The target is the molybdopterin synthase sulfur carrier subunit from Chloroflexota.

Target sequence: MTNTNPKELVEITIELFGQAQLITNQKEIKLKIPRIANVNDIAKPLADTYSDLVGPVIKQSGAELQSSYIANLNGVSFLSENSFELQDGDHILIFSSQAGG

Starting binder sequence: DLASMSPLERFRELGRGMARGMQAELRAKGIPPPTDDADPADRARHERLARQLQAAVNRLMARFD

The predicted pose of the binder on its target:
């Protein structure tokens, strides 16, 4: 059953490609973010956990992905500045302009 | 073969290919990687290419529905 509380945190898997994967040395990171979220709700905890992402992947604000990013939910829908609903176990795939391995 | 992949694996492959294409185009045109210090025109170009990649991947994924 989906949880209808928009402020409840859900655990998702962030899949990293390109520069973000190289900097973190991780292909996947588990994060707890609000069930009703936007892309900035993903960027901020990444920056807090992996400060080396600020600059090449995350803007200096620490709360926004760089303008070249591409983020997708479960291989189904691309994420924009609009809010979206998540469930435990969802995958968000993040690509940068430097998508090499 | 894209048709034999799961939908999620297919998206990963198409996404990597499109991002590699964007990287190659930016490199060929001498456009620096996106940073806060990047010229506003370069930032706008990065945003346009990202949206073009998203649209292209959506069109390709729709062929497997």
């Amino acid at each position: 059953m989906t949880n209808t509380n928009p402020k409840e945190l859900v655990e998702i898997t962030i899949e990293l490609f390109g520069q973000a994967q190289l900097i973190t040395n991780q292909k996947e990171i588990k994060l707890k973010i609000p069930r009703i979220a936007n892309v900035n709700d993903i960027a901020k905890p990444l920056a807090d956990t992996y400060s080396d992402l600020v600059g090449p992947v995350i803007k200096q604000s620490g709360a926004e992905l760089q303008s070249s990013y591409i983020a997708n939910l479960n291989g189904v829908s691309f994420l924009s500045e609009n809010s979206f609903e998540l469930q435990d176990g969802d995958h968000i795939l993040i690509f940068s302009s430097q998508a090499g391995g | 073969d894209l048709a034999s992949m799961s939908p999620l694996e297919r998206f990963r492959e198409l996404g990597r290919g499109m991002a590699r294409g964007m990287q190659a185009e930016l490199r060929a045109k001498g456009i620096p990687p996106p940073t806060d210090d990047a010229d506003p025109a370069d930032r706008a170009r990065h945003e346009r290419l990202a949206r073009q990649l998203q649209a292209a991947v959506n069109r390709l994924m729709a062929r497997f529905d």

All structures and binding effects described here are computed predictions, and none has been measured.

What does tyrosine in place of Ala50, in the binder's second helix, do?

Prediction: Binding is much weaker. Ala50 only grazes the target's Ser67 and Ile70, and with tyrosine the binder has no reliable placement. The ring may be too large for the space.

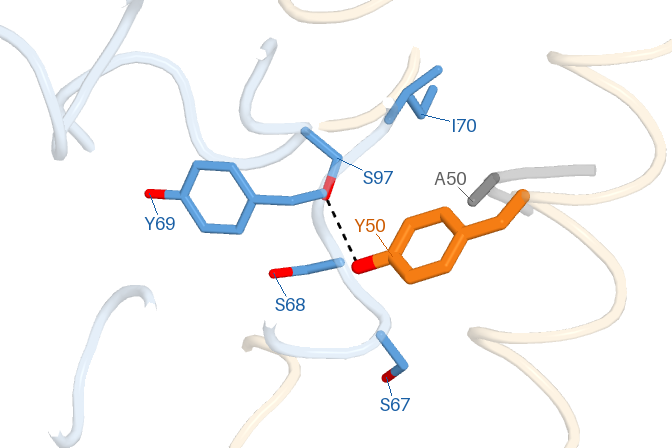
Tyrosine in place of Ala50 near the target's Ser67, Ser68 and Ile70, with the old side chain gray, the new one orange and target residues blue. Each close-up shows one of several predicted models, with close polar atoms joined by dashes; the text follows the consensus of the predictions, so the two can differ.

What about asparagine in place of the loop's Asp36, with asparagine in place of Arg43 and leucine in place of Gln54 in the second helix?

Prediction: Together they are harmful, and the binder's position becomes uncertain. Originally, Asp36 rests against the target's Lys59 and Gln60 and hydrogen-bonds to Gln66 and the Gln60 backbone. Arg43 brushes the target's Ser67, while Gln54 lies against Ile70 and Phe78. Losing the negative charge near Lys59 could matter, but no single substitution can be blamed.

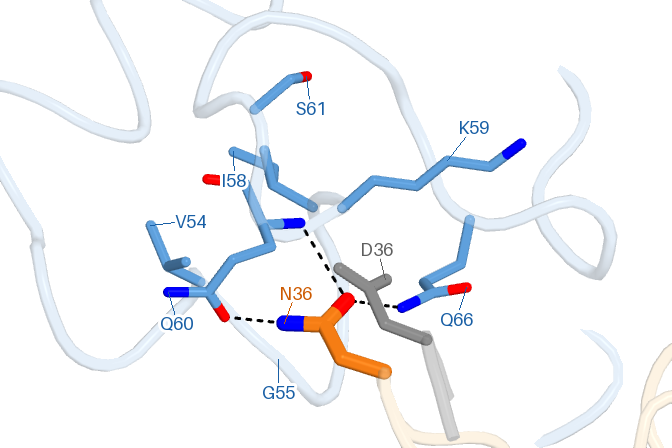
Asparagine in place of Asp36, near the target's Lys59, Gln60 and Gln66.

How does isoleucine in place of Met61, late in the second helix, fare?

Prediction: The modelled interface deteriorates sharply, leaving no dependable arrangement. Met61 only skims the target's Gly75, so the contacts do not explain so large an effect.

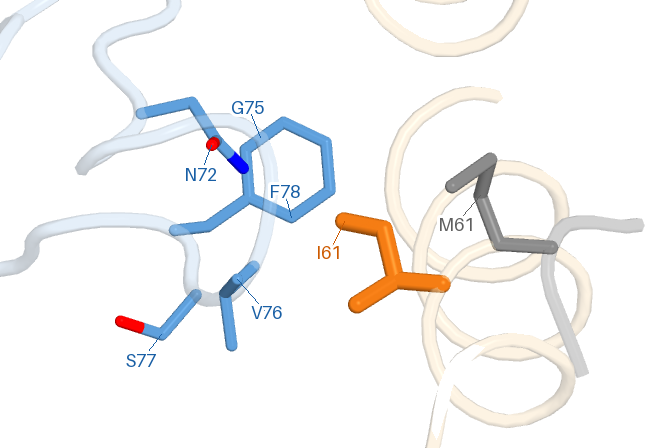
Isoleucine in place of Met61, laid onto the earlier design's pose, near the target's Gly75, Val76 and Phe78.

What happens with phenylalanine in place of Arg16, in the first helix?

Prediction: The variant is far less likely to bind, by the model. Arg16 leans on the target's Phe17, whereas the variant finds no convincing position. A rigid ring may be a poor substitute for arginine's flexible, charged chain.

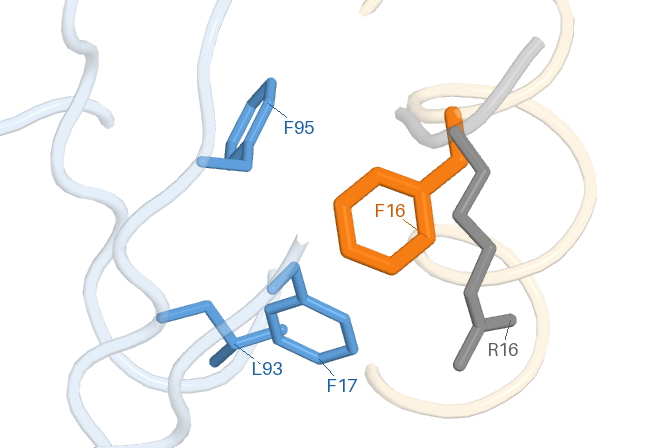
Phenylalanine in place of Arg16, near the target's Phe17, Leu93 and Phe95.

And arginine in place of Pro7, early in the first helix?

Prediction: Binding is stronger, and this variant becomes the best design so far. Pro7 has no consistent contact with the target, while arginine lightly touches its Gly75 and Val76. The longer reach probably helps, offering hydrogen-bond donors to the target's backbone.

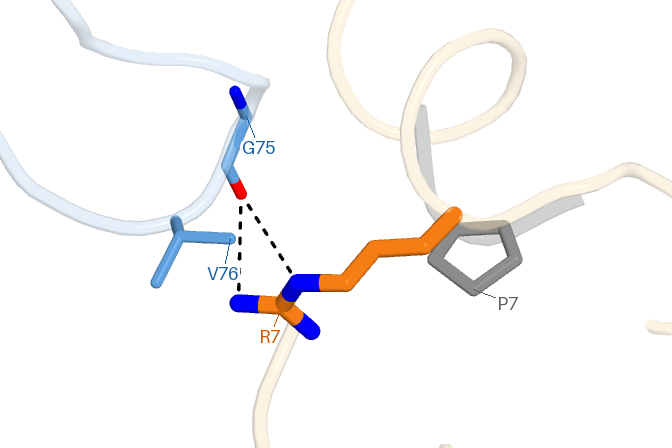
Arginine in place of Pro7, beside the target's Gly75 and Val76.

With Arg7 kept, what does alanine in place of Arg16 do?

Prediction: Affinity decreases. Alanine still meets the target's Phe17, but the binder's Pro34 loses contact with the target's Ser68. Since phenylalanine also does worse here, arginine's length and charge may both count.

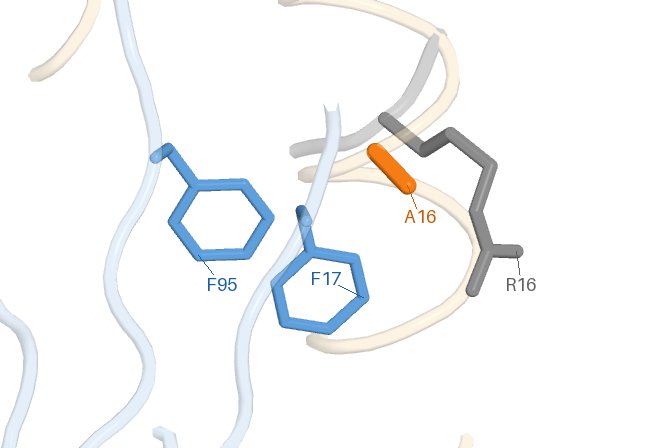
Alanine in place of Arg16, near the target's Phe17 and Phe95.

What comes of glutamate in place of Gln23, in the first helix?

Prediction: It is harmless but brings no clear gain, so Gln23 stays. Glutamine touches the target's Ala99 and hydrogen-bonds to its backbone. Glutamate lies along Ser97, Gln98 and Ala99, with a backbone-to-backbone hydrogen bond to Ser97. One set of contacts seems to offset the other.

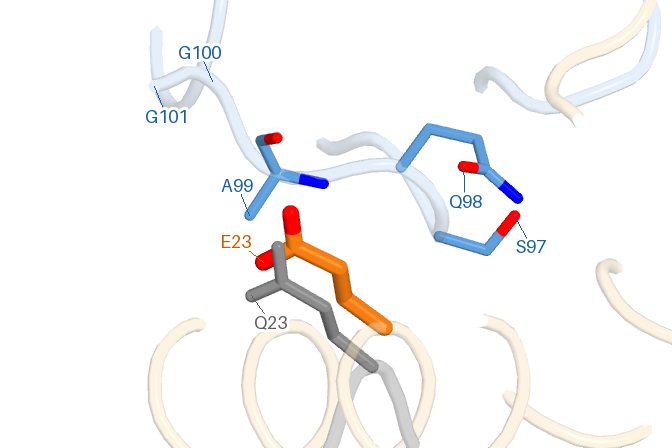
Glutamate in place of Gln23, beside the target's Ser97 through Gly101.

How does the binder respond to tryptophan in place of Gln54?

Prediction: Affinity decreases greatly. Glutamine contacts the target's Ile70 and Phe78, but tryptophan keeps only Phe78. The binder shifts, and its Gln23 leaves the target's Ala99. The bulky ring probably cannot fit where the slimmer chain does.

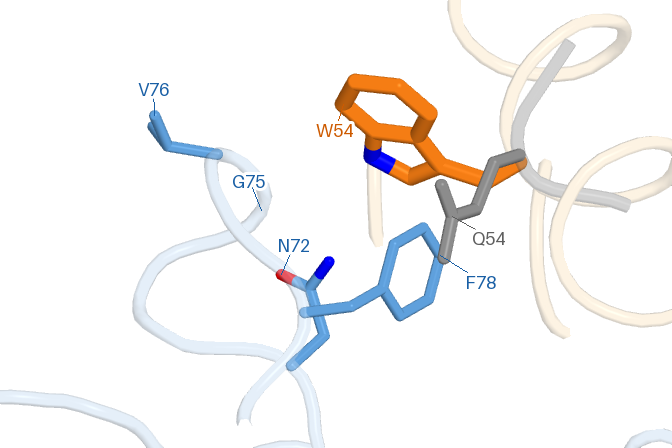
Tryptophan in place of Gln54, with the old binder laid onto the new pose, near the target's Asn72 and Phe78.

What about leucine in place of His46, in the second helix?

Prediction: Binding is far weaker. Histidine lightly touches the target's polar Ser67, Ser68 and Gln98, whereas leucine settles against Ile70 and Ser97. The binder's Thr35 and Arg43 gain hydrogen bonds to the target's Ser67, and Ala50 reaches Phe78. However, the binder's Phe11, Pro34 and Gln54 lose the target's Phe78, Ser68 and Ile70, respectively. The new contacts apparently fail to compensate.

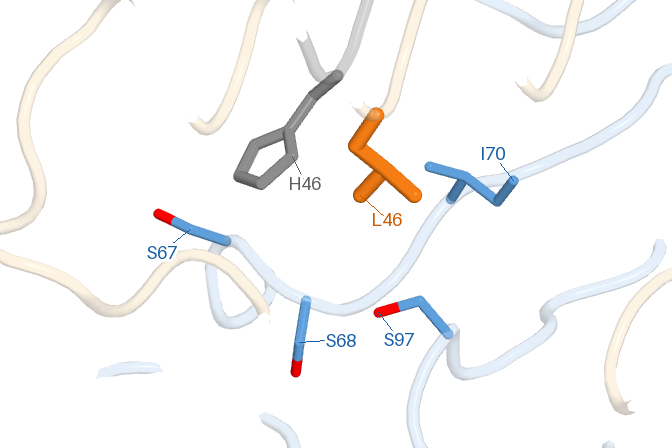
Leucine in place of His46, with the old binder laid onto the new pose, near the target's Ser67, Ile70 and Ser97.

What if serine in place of the first helix's Phe11 comes with serine in place of the loop's Pro34 and tryptophan in place of Gln54?

Prediction: The combination is very harmful, and no trustworthy complex emerges. Phe11 ordinarily nestles among the target's Asn72, Gly75, Phe78, Leu93 and Phe95, with Pro34 against Ser68 and Gln54 against Ile70 and Phe78. Tryptophan is already damaging alone, so the serines' share is unknown.

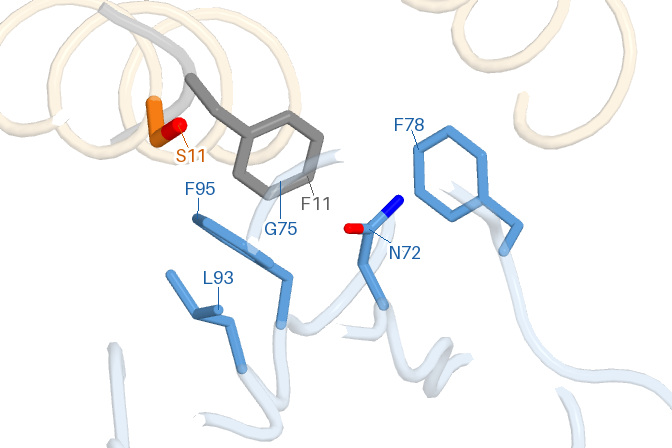
Serine in place of Phe11, laid onto the earlier design's pose, near the target's Phe78, Leu93 and Phe95.

How does tyrosine in place of Phe11 fare?

Prediction: The modelled interface deteriorates severely, and the binder has no assured position. Tyrosine adds only a hydroxyl, which suggests that the largely hydrophobic patch around the target's Phe78, Leu93 and Phe95 lacks room or a polar partner for it.

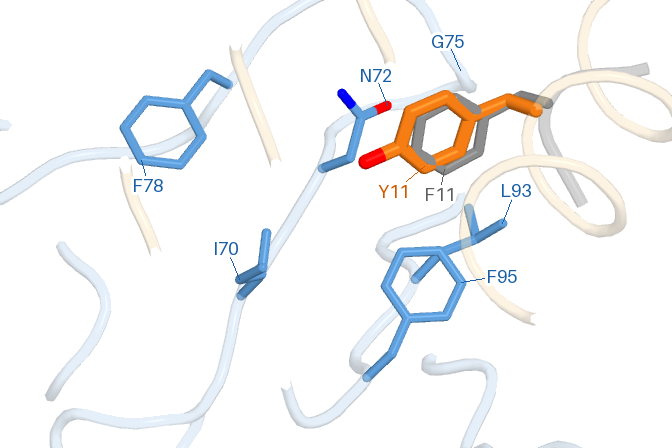
Tyrosine in place of Phe11, near the target's Asn72, Phe78, Leu93 and Phe95.

And leucine in place of Phe11?

Prediction: Binding is weaker. Leucine retains the target's Asn72, Leu93 and Phe95 but misses Gly75 and Phe78. The binder shifts, gaining a hydrogen bond from its Arg12 to the target's His91, among other contacts, while its Gln23 and Pro34 lose Ala99 and Ser68. Leucine probably underfills the patch.

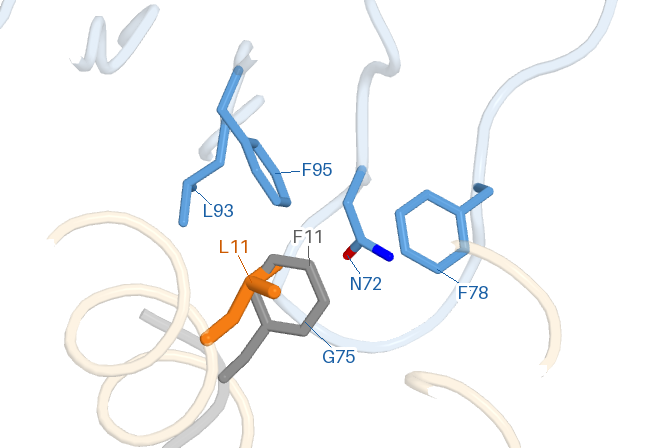
Leucine in place of Phe11, near the target's Phe78, Leu93 and Phe95.

What does alanine in place of Pro34 do?

Prediction: It is helpful, giving a new best design so far. Proline touches the target's Ser68, and alanine touches Ser67 too. The binder's Met18 and Arg43 gain the target's Phe95 and Ser67, though Leu8 loses Asn74. A smaller, less constrained residue may let the loop settle closer.

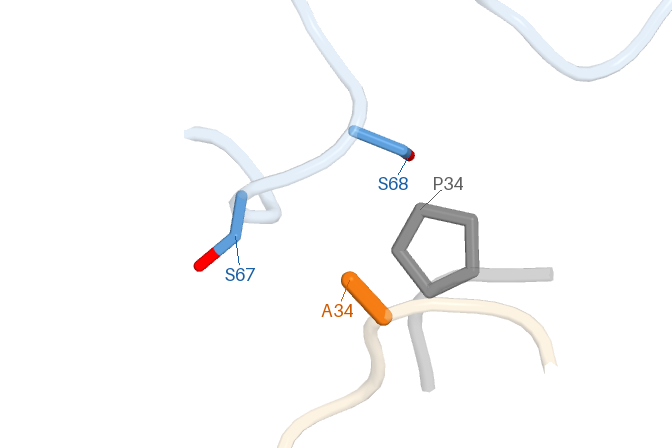
Alanine in place of Pro34, with the old binder laid onto the new pose, beside the target's Ser67 and Ser68.

With Ala34 kept, what follows from glutamate in place of Gln54?

Prediction: Affinity increases, so this substitution is carried forward. Glutamate, shaped much like glutamine, keeps the target's Ile70 and Phe78. The binder's Leu8, Arg12 and Leu53 gain the target's Asn74, Leu93 and Ile70, respectively, while Met18 loses Ile70, Phe78 and Phe95. The contacts do not show why the charge helps.

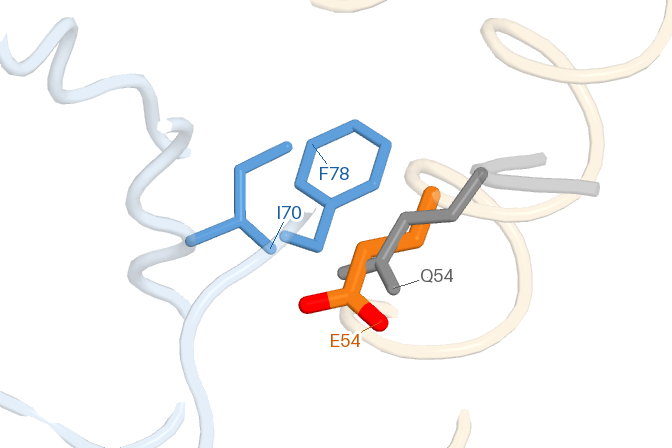
Glutamate in place of Gln54, beside the target's Ile70 and Phe78.

What about glutamine in place of Leu8, in the first helix?

Prediction: The variant is much less likely to bind, by the model. Leucine sits against the target's Asn74, His91 and Leu93. Glutamine holds no lasting contact, and the binder adopts a different placement. A nonpolar side chain here seems to anchor the helix.

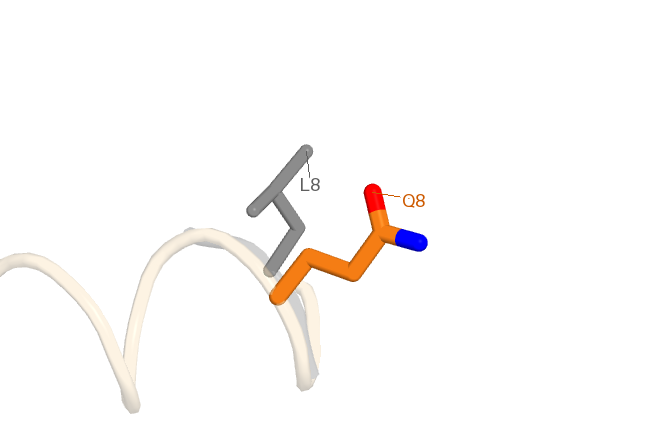
Glutamine in place of Leu8, with the old binder laid onto the new pose and no target residue close enough to draw.

What happens with glutamate in place of Arg20 and asparagine in place of Leu26 in the first helix, plus serine in place of the loop's Asp39?

Prediction: The modelled interface improves, and all three join the best design so far. Leu26 only grazes the target's Ser97, whereas asparagine hydrogen-bonds to that residue's backbone and to Gln98, which it also lies against. The binder's Gln23 gains a hydrogen bond to the target's Ser96 backbone, while Met22, Pro33 and His46 each give up contact. Positions 20 and 39 have no steady target contact before or after. Asn26 is a plausible contributor, but its effect is not isolated.

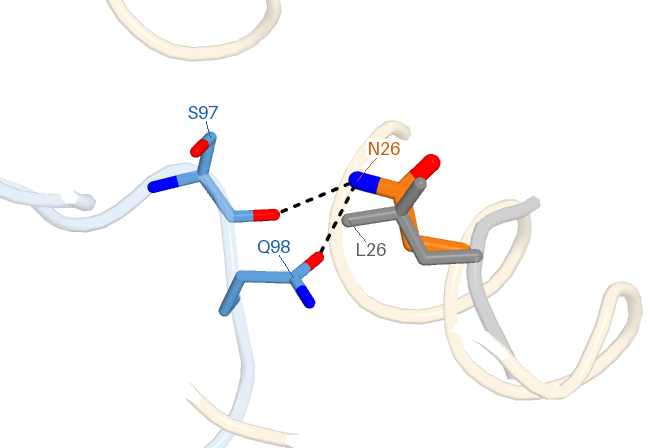
Asparagine in place of Leu26, beside the target's Ser97 and Gln98.

How does histidine in place of Ala34 fare?

Prediction: Affinity decreases, so alanine stays. Alanine skims the target's Gly55, Gln66, Ser67 and Ser68. Histidine hydrogen-bonds to Gln66 and presses against Ser67 and Gln98. The binder's Gln23 and His46 gain contacts, but Asn26 no longer rests against the target's Gln98, perhaps because the ring competes for it.

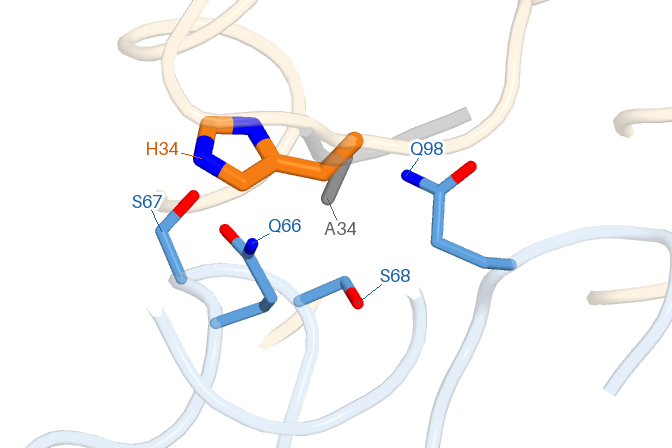
Histidine in place of Ala34, near the target's Gln66, Ser67 and Gln98.

The best design overall carries Arg7, Glu20, Asn26, Ala34, Ser39 and Glu54. Its modelled interface is confident, and its predicted binding is far stronger than the starting binder's.

Final binder sequence: DLASMSRLERFRELGRGMAEGMQAENRAKGIPPATDDASPADRARHERLARQLEAAVNRLMARFD

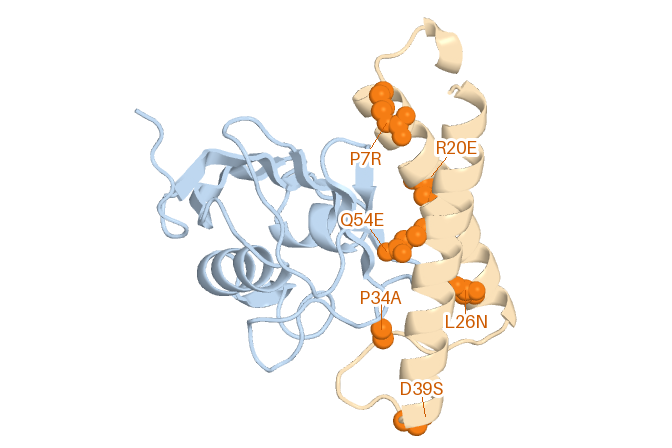
The final complex, with the target pale blue, the binder pale orange and side chains that differ from the start as orange spheres.

What does this target want from a binder?

The predictions favor a hydrophobic anchor, with the binder's Phe11 against the target's Phe78, Leu93 and Phe95, and Leu8 alongside. Nearby, they favor Arg7 hydrogen-bonding to the target's Gly75 backbone and Arg16 against Phe17, with the binder's Arg12 forming a salt bridge to Glu15. The binder's Leu53, Glu54, Val57 and Asn58 cover the target's Ile70 and Phe78, and a slim, polar chain suits position 54.

Along the target's polar stretches, the favored design uses the binder's Gln23 and Asn26 to hydrogen-bond with Ser96 through Gln98, and Asp36 with Gln60 and Gln66. It keeps His46 and Met61, and has small alanines at 34 and 50.

The predictions disfavor rings at binder positions 16, 34, 50 and 54, alanine at 16, glutamine at 8, tyrosine or leucine at 11, leucine at 46 and isoleucine at 61.